Antibody variants against a SpoVT-AbrB domain-containing protein

The target is a SpoVT-AbrB domain-containing protein from Bacillaceae.

Target sequence: MSQTKELRRIRKSGHLTIPKSIREQLDISDGDVLMIMEQPLGLVMKPINEEHIFNESIVSNNGKVNIPIEIRRNLNINEETHFSVRLDMEKSAVVLEILEEEIG

Starting antibody Fv, with the heavy chain (HC) and light chain (LC) each numbered sequentially: VH: EVQLVESGGGLVQPGGSLRLSCAASGFTFSDYAMNWVRQAPGKGLEWVSWIRGRININYYADSVKGRFTISRDNAKNSLSLQMNSLRDEDTAVYYCARAAKIDGYLTIDVWGQGTTVTVSS VL: DIQMTQSPSSVSASVGDRVTITCRASQGISNDLAWYQQKPGKAPKFLIYAASRLASGVPSRFSGSGSGTDFTLTISSLQPEDFATYYCLQIWFKPFTFGGGTKVEIK

Predicted complex (target, then binder):
């Protein structure tokens, strides 16, 4: 399994595209609902398989997923924010890490 | 050698304020997220607050939110905790703690020796 | 908040005993669980991360296991220096929460 991290930026709409290779490995399709959780370094997106207390977003055209505005505010996410996006097989999840870059 | 040294603890009356400091050495301070963790006398550990290395992202336990402010000065390798509106239940040893990513997993890996805060009439 | 319940709260044991400590999360935390050792008057010492991975320099008699909600710390043959209080910590979702602790005492 590839350990390659992919770089993504959030769009003005608040959407981020999950890389196709990751969607294929987790069997994520357009129309699926993902659980979205804040994490210490960013956030996690995970297919729903049980009840939960976290935010949800629907996967839209070509793997686009909205990052809820509450999370974007809490993490200071804007269109200049860069994410390292990777698959975590142990968590069965997409892991989005906010890269440690200061806006200068 | 990685070291964290807390200071600024003391005796304060309820409603008072106190500022804790933590001096970091032996590592690139700005690369690491930092925590405050406290332990009341005879009790267990309680996480208090978190701050990222360079990105302005902070978290607080509900019990301290609105009263405590975590901050850092990366030029001085210093972490701070401003504690306002102190209550008896804030009495504890306060630990400065470093978070690190090991094999891609985040954890708290280094602790200071703590500084004692006593809130008493 | 995710509650972490440790059991037992204390255990009396002899040198050489196998000691098992459990930690249960109120909801799934994957493997984002760490273990710490604390001796009286000292800061906690980092033992295990990611439920089962030993920190550098930790003796192999310590092991961790579990995923989801149920986690175990095992000391396979207790040594005199292992008498301490042990805490689990979840770092899955804020607020990060410790278990209540398990005190391992000399019988």
């Amino acid at each position: 399994m590839s350990q390659t991290k992919e770089l993504r930026r959030i769009r003005k709409s608040g959407h981020l595209t999950i890389p196709k290779s990751i969607r294929e490995q987790l069997d994520i399709s357009d129309g699926d609902v993902l659980m979205i959780m804040e994490q210490p370094l960013g956030l996690v997106m995970k297919p729903i398989n049980e009840e939960h207390i976290f935010n949800e977003s629907i996967v839209s055209n070509n793997g686009k997923v909205n990052i809820p505005i509450e999370i974007r505010r809490n993490l200071n996410i804007n269109e200049e924010t860069h994410f390292s996006v990777r698959l975590d097989m142990e968590k069965s999840a997409v892991v989005l890490e906010i890269l440690e870059e200061e806006i200068g | 050698e990685v070291q964290l040294v807390e200071s600024g603890g003391g005796l304060v009356q309820p409603g008072g304020s106190l500022r804790l400091s933590c001096a970091a050495s032996g590592f690139t301070f700005s690369d690491y997220a930092m925590n405050w963790v406290r332990q009341a006398p005879g009790k267990g550990l309680e996480w208090v607050s978190w701050i990222r290395g360079r990105i302005n992202i902070n978290y607080y336990a509900d019990s301290v939110k609105g009263r405590f402010t975590i901050s850092r000065d990366n030029a001085k390798n210093s972490l701070s905790l401003q504690m306002n509106s102190l209550r008896d239940e804030d009495t504890a040893v306060y630990y400065c703690a470093r978070a690190a990513k090991i094999d891609g997993y985040l954890t708290i890996d280094v602790w200071g020796q703590g500084t004692t805060v006593t809130v008493s009439s | 908040d995710i509650q972490m319940t440790q059991s037992p709260s204390s255990v009396s044991a002899s040198v050489g005993d196998r000691v098992t400590i459990t930690c249960r999360a109120s909801q799934g935390i994957s493997n984002d669980l760490a273990w710490y050792q604390q001796k009286p008057g000292k800061a906690p010492k980092f033992l295990i991360y990611a439920a089962s991975r030993l920190a550098s320099g930790v003796p192999s008699r310590f092991s961790g296991s579990g995923s989801g909600t149920d986690f175990t710390l095992t000391i396979s043959s207790l040594q005199p220096e292992d008498f301490a209080t042990y805490y689990c910590l979840q770092i899955w979702f804020k607020p990060f929460t410790f278990g209540g602790g398990t005190k391992v005492e000399i019988k």

Every structure and binding outcome here is predicted by computation, and none has been measured.

The first step is LC K94I, in CDR-L3, and predicted affinity rises. LC Lys94 forms a salt bridge with target Glu38, whereas the isoleucine rests against target Pro40. Glu38 finds another partner in a hydrogen bond from HC Tyr59, and LC Trp92 gains contact with target Val44, although some polar contacts with target Glu90 and Lys91 are lost. A nonpolar side chain beside the proline ring appears to be worth more than the charge pair. This variant becomes the parent, the design on which further edits are made.

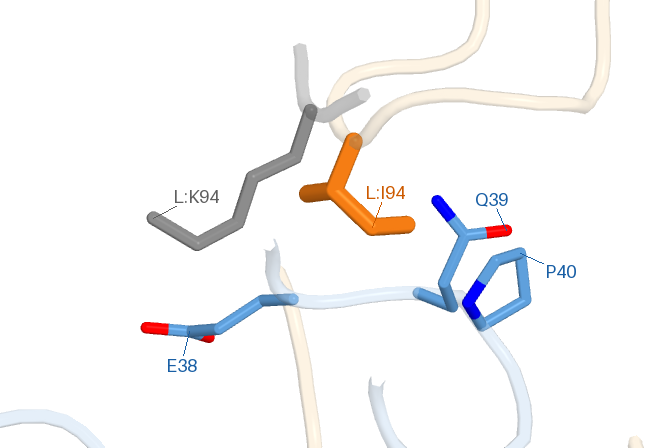
LC K94I near target Glu38, Gln39 and Pro40, with the old side chain in gray, the new one in orange and target residues in blue. Throughout, dashed lines are the polar contacts of just the one model drawn; the description keeps to bonds found in a majority of the models.

HC K101M, in CDR-H3, underperforms the parent in silico by a wide margin. HC Lys101 does two jobs, lying against target Leu41 and forming a salt bridge with target Glu97. Methionine has a similar reach but no charge, and with it the antibody can no longer be placed reliably on the target. Nonpolar length alone is probably not enough here, and the lysine stays.

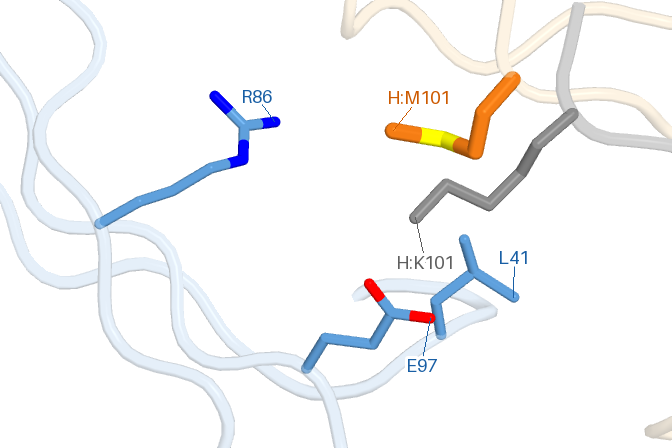
HC K101M, shown with target Leu41, Arg86 and Glu97.

With HC Y105L, also in CDR-H3, predicted affinity is about unchanged. In the parent, HC Tyr105 only grazes target Glu90, and the leucine has an equally faint contact with target Lys91. LC Asn31 regains a hydrogen bond to that lysine, with no clear benefit. The aromatic ring seems to contribute little, and the edit is not kept.

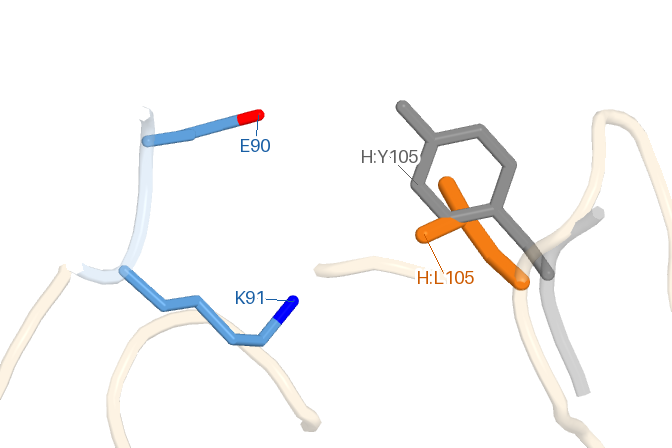
HC Y105L beside target Glu90 and Lys91.

The next step, HC R52G in CDR-H2, gives a far poorer predicted binder. HC Arg52 hydrogen-bonds to the backbone of target Leu41 and Ile98, leans on Leu41 and makes a salt bridge with target Glu100. Glycine has no side chain to do any of this, and the prediction yields no dependable complex. The arginine likely acts as an anchor that ties two separate stretches of the target to the antibody. The parent is retained.

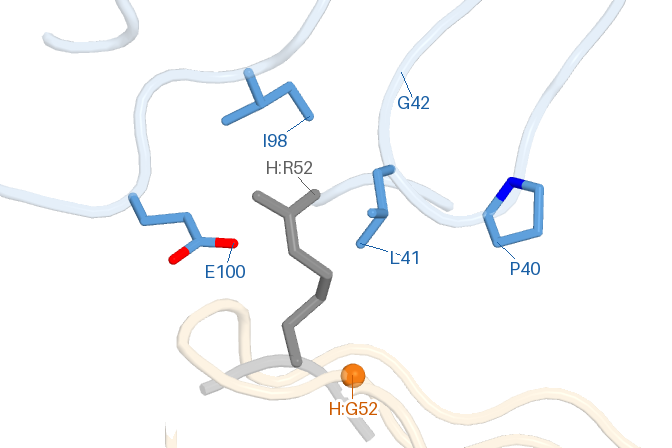
HC R52G among target Pro40, Leu41, Gly42, Ile98 and Glu100.

HC N56P, further along CDR-H2, is computed to be neutral. HC Asn56 uses its backbone to hydrogen-bond with target Asn76, and proline preserves that bond, while HC Arg54 settles against target Glu100. A main-chain contact can survive a very different side chain, which may explain the tolerance. The parent keeps its asparagine.

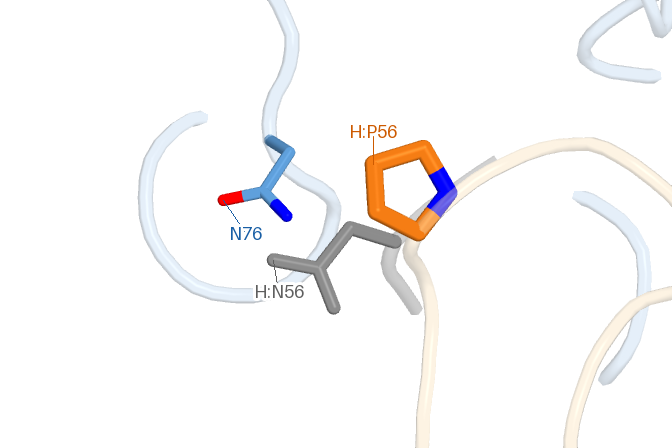
HC N56P next to target Asn76.

After LC S30D, in CDR-L1, the antibody is less likely to bind, by the model. LC Ser30 touches target Lys91. Aspartate keeps that contact but also brings a negative charge close to target Glu90. An acid might look attractive beside a lysine, yet no salt bridge appears, and repulsion from the neighboring glutamate is the probable cost. The edit is dropped.

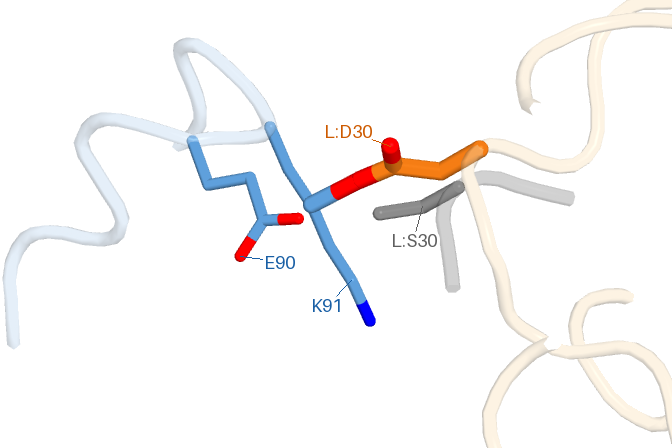
LC S30D with target Glu90 and Lys91.

HC Y105K performs on a par with the parent in silico. The tyrosine's glancing contact with target Glu90 gives way to a lysine near the like charge of target Lys91, and elsewhere HC Arg54 picks up contact with target Glu101. This pairing of like charges carries no evident penalty, perhaps because a flexible side chain at the rim of the interface can turn toward solvent. HC Tyr105 remains.

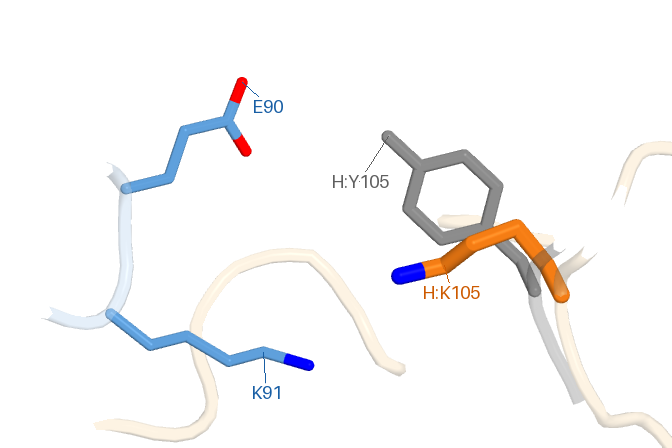
HC Y105K, drawn alongside target Glu90 and Lys91.

Predicted affinity falls sharply with HC L106F, at the adjacent CDR-H3 position. HC Leu106 nestles against target Pro40 and Leu41, but the phenylalanine variant has no trustworthy binding mode. Both side chains are hydrophobic, so size and shape are the likelier problem: a rigid ring may not fit where the smaller, branched leucine does. The parent is unchanged.

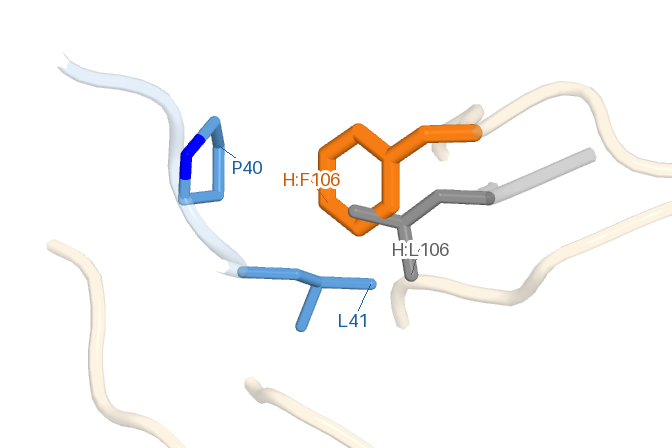
HC L106F at target Pro40 and Leu41.

HC K101Y is computed to be strongly unfavorable. The edit removes the lysine that contacts target Leu41 and pairs with target Glu97, and the model cannot settle on a complex without it. Tyrosine can offer both nonpolar surface and a hydrogen bond, but these apparently do not substitute for a positive charge on a slender chain. The edit is set aside.

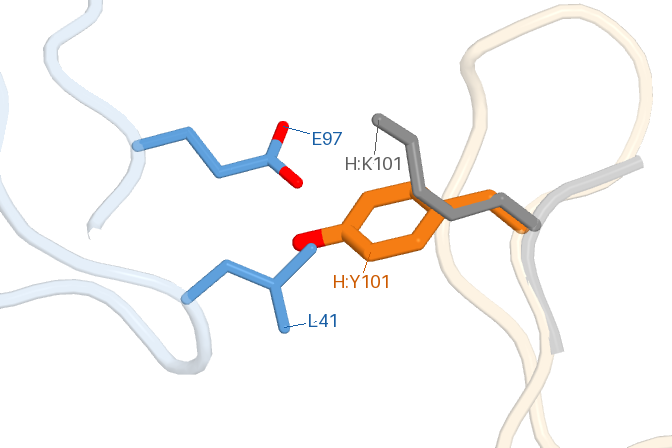
HC K101Y laid onto the parent's pose, with target Leu41 and Glu97.

Reversing the charge at the same position, with HC K101E, makes the antibody far less likely to bind, by the model. There is no reliable pose from which to read new contacts, but in the parent's geometry the glutamate would face target Glu97, turning attraction into repulsion. Together with the methionine and tyrosine results, this points to the salt bridge as the feature that matters. HC Lys101 is kept.

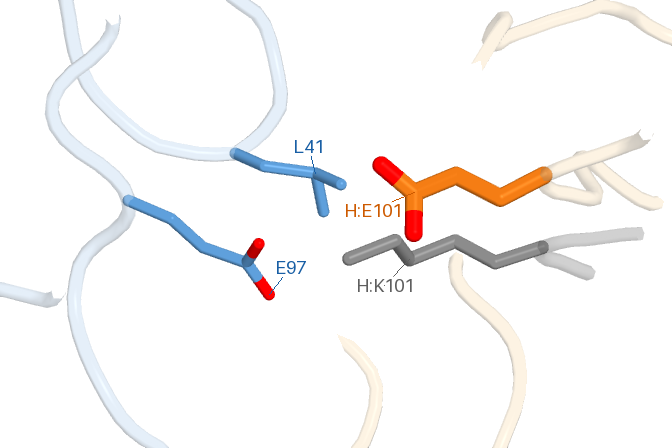
HC K101E in relation to target Leu41 and Glu97.

HC N56Y leaves predicted affinity about where it is. Tyrosine makes the same backbone hydrogen bond to target Asn76 as asparagine does, and HC Arg54 again comes to rest on target Glu100. The large ring finds no contact of its own, which suggests that the side chain has little to do with the interface. The edit is not carried forward.

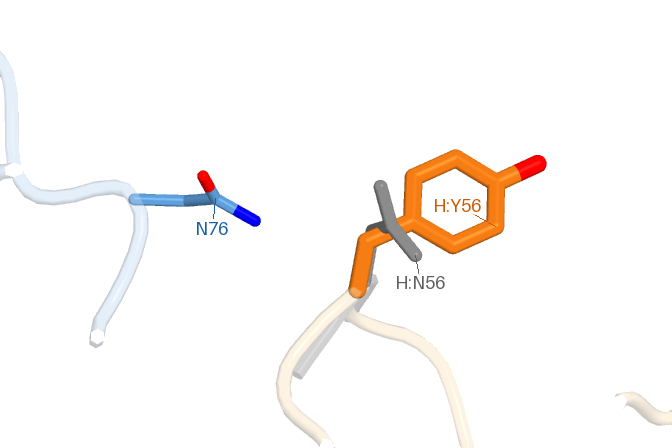
HC N56Y, shown with target Asn76.

The following step, HC R52M, greatly underperforms in silico. Methionine could in principle keep the arginine's nonpolar contact with target Leu41, but its side chain can neither donate hydrogen bonds to the target backbone nor pair with target Glu100. As with glycine, no convincing complex emerges. Filling the space is apparently insufficient without the charged guanidinium group, and HC Arg52 stays.

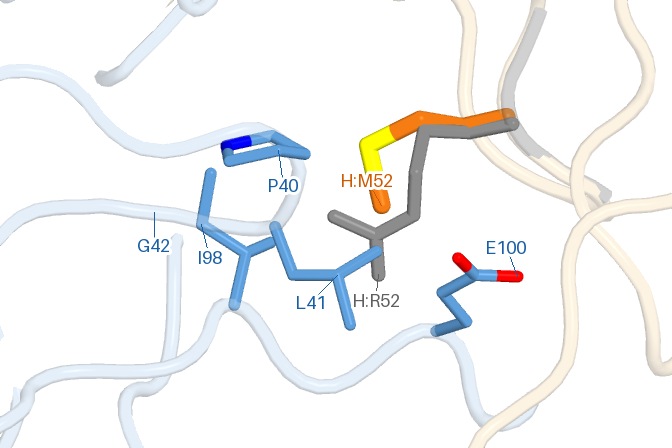
HC R52M surrounded by target Pro40, Leu41, Gly42, Ile98 and Glu100.

HC R54S, in the same loop, is neither a better nor a poorer predicted binder. HC Arg54 hydrogen-bonds to target Glu100 through its backbone, and serine keeps that bond while also sitting against the glutamate. Although this stretch of the target is acidic, the positive charge at HC position 54 seems dispensable. Two arginines in one loop can thus have very different roles. The parent stands.

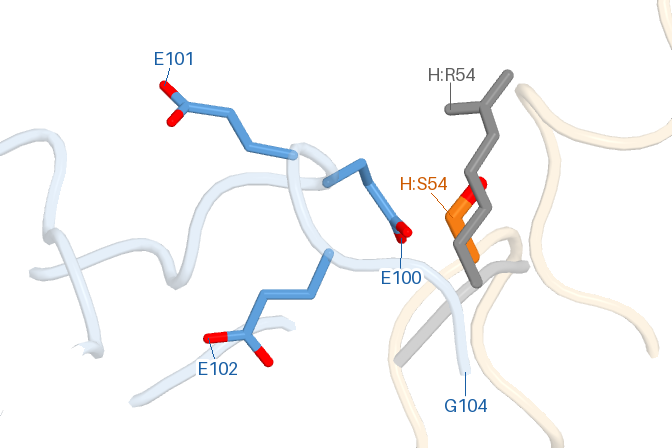
HC R54S near target Glu100, Glu101, Glu102 and Gly104.

HC A33L, in CDR-H1, is computed to be favorable. HC Ala33 has no consistent contact with the target, whereas the longer leucine reaches target Pro40. HC Arg52 also gains a hydrogen bond to the backbone of that proline, while HC Trp50 loses contact with target Leu41. The leucine plausibly fills unused space around the proline ring. The new parent carries both LC K94I and HC A33L.

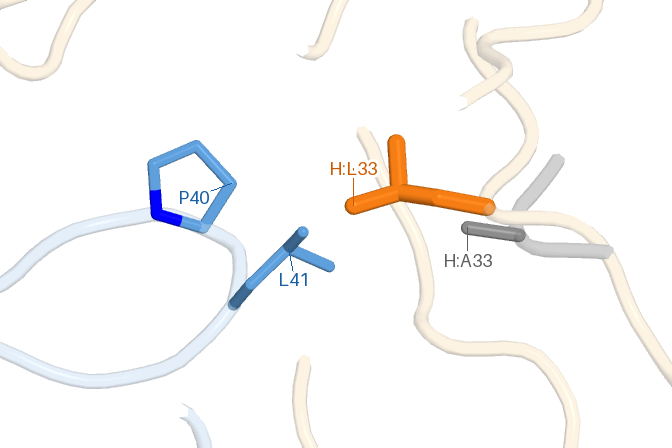
HC A33L beside target Pro40 and Leu41.

With HC L33Y, predicted affinity falls relative to this parent. The tyrosine lies against target Leu41 instead of Pro40. HC Trp50 recovers its own contact with Leu41, but HC Arg52 loses its hydrogen bond to the Pro40 backbone, and LC Ile94 loses a contact with target Gln39. The larger ring may nudge this target loop out of its best fit. HC Leu33 is retained.

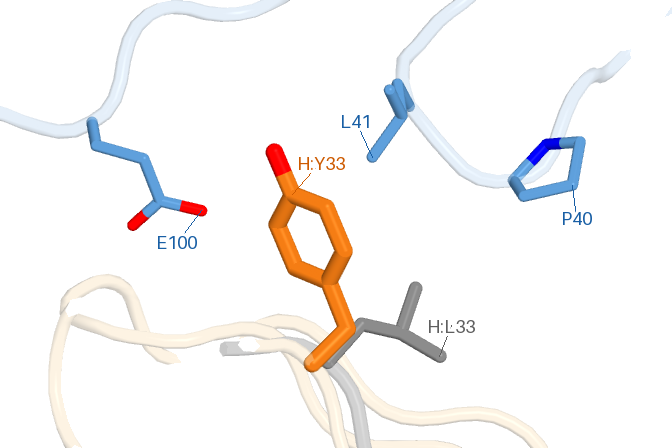
HC L33Y with target Pro40, Leu41 and Glu100.

HC N56G is about as likely to bind as the parent, by the model. This time the backbone hydrogen bond to target Asn76 disappears, and glycine makes no lasting contact. HC Ile55 gains a backbone hydrogen bond to target Glu100, while HC Arg52 loses its bond to target Pro40. With proline, tyrosine and glycine all neutral, neither the side chain nor the bond to Asn76 looks essential. The parent does not change.

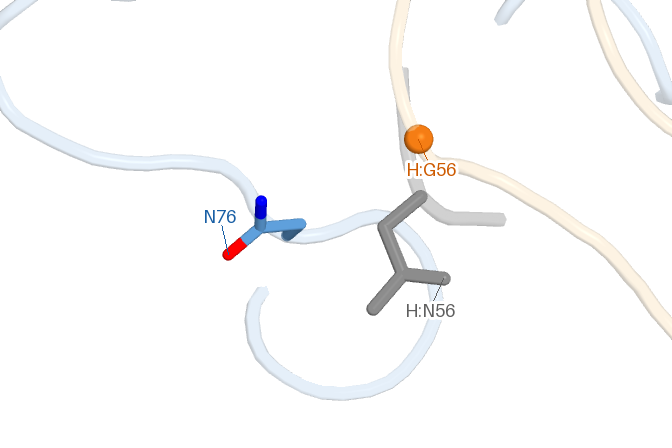
HC N56G alongside target Asn76.

LC F93H, in CDR-L3, outperforms the parent in silico by a large margin. In the parent, LC Phe93 contacts target Met37. Histidine keeps that contact, also meets target Glu38 and Phe54, and hydrogen-bonds to the Glu38 backbone. The heavy chain adjusts too: HC Trp50 gains contact with target Leu75, HC Ile57 with target Ile98, and HC Tyr59 trades its hydrogen bond to Glu38 for contact with target Asn74. A smaller, polar ring can both pack and satisfy a backbone group on the target's strand, which may seat the whole antibody better. The edit is kept.

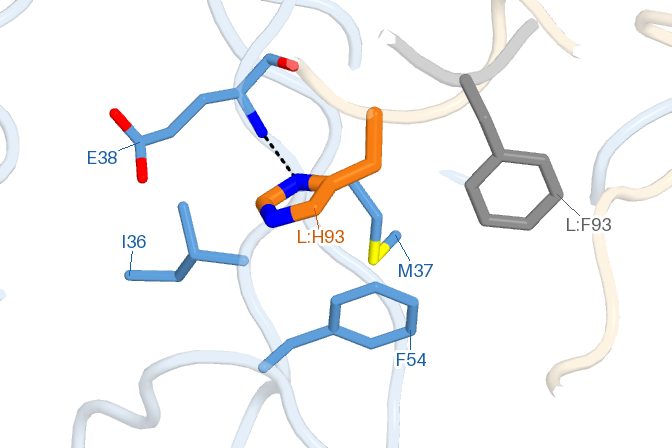
LC F93H among target Ile36, Met37, Glu38 and Phe54.

The best design of the series combines HC A33L with LC F93H/K94I. It is a far better predicted binder than the starting antibody, and its interface is modelled with confidence.

Final sequence: VH: EVQLVESGGGLVQPGGSLRLSCAASGFTFSDYLMNWVRQAPGKGLEWVSWIRGRININYYADSVKGRFTISRDNAKNSLSLQMNSLRDEDTAVYYCARAAKIDGYLTIDVWGQGTTVTVSS VL: DIQMTQSPSSVSASVGDRVTITCRASQGISNDLAWYQQKPGKAPKFLIYAASRLASGVPSRFSGSGSGTDFTLTISSLQPEDFATYYCLQIWHIPFTFGGGTKVEIK

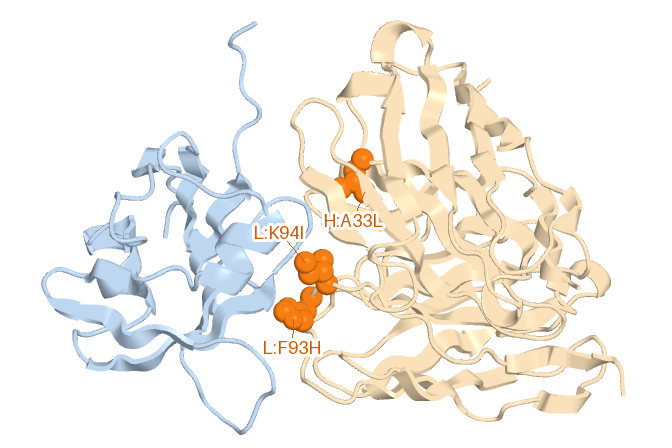
The whole final complex, with the target in pale blue, the antibody in pale orange and the side chains that differ from the start as orange spheres.

Against this target, the predictions favor a binder that surrounds the loop residues Pro40 and Leu41 with well-fitted nonpolar side chains. HC Leu33, HC Leu106 and LC Ile94 provide branched aliphatic groups, alongside HC Trp50 and LC Phe96, which are not varied here. More bulk is not always better, since tyrosine at HC 33 is computed to be unfavorable and phenylalanine at HC 106 strongly so.

Beside this nonpolar center, the predictions favor precisely placed polar groups. HC Arg52 engages the target backbone and target Glu100, HC Lys101 pairs with target Glu97, and every replacement tried at either position sharply lowers predicted affinity. At LC 93, histidine is preferred to phenylalanine, probably because it adds a hydrogen bond to the backbone of target Glu38 while still packing as a ring.

HC positions 54, 56 and 105 tolerate the substitutions tried but gain nothing from them. The changes to avoid, by the model, are removing the positive side chains at HC 52 and 101, crowding the target's Pro40 loop with rings at HC 33 or 106, and placing an acid at LC 30 next to target Glu90.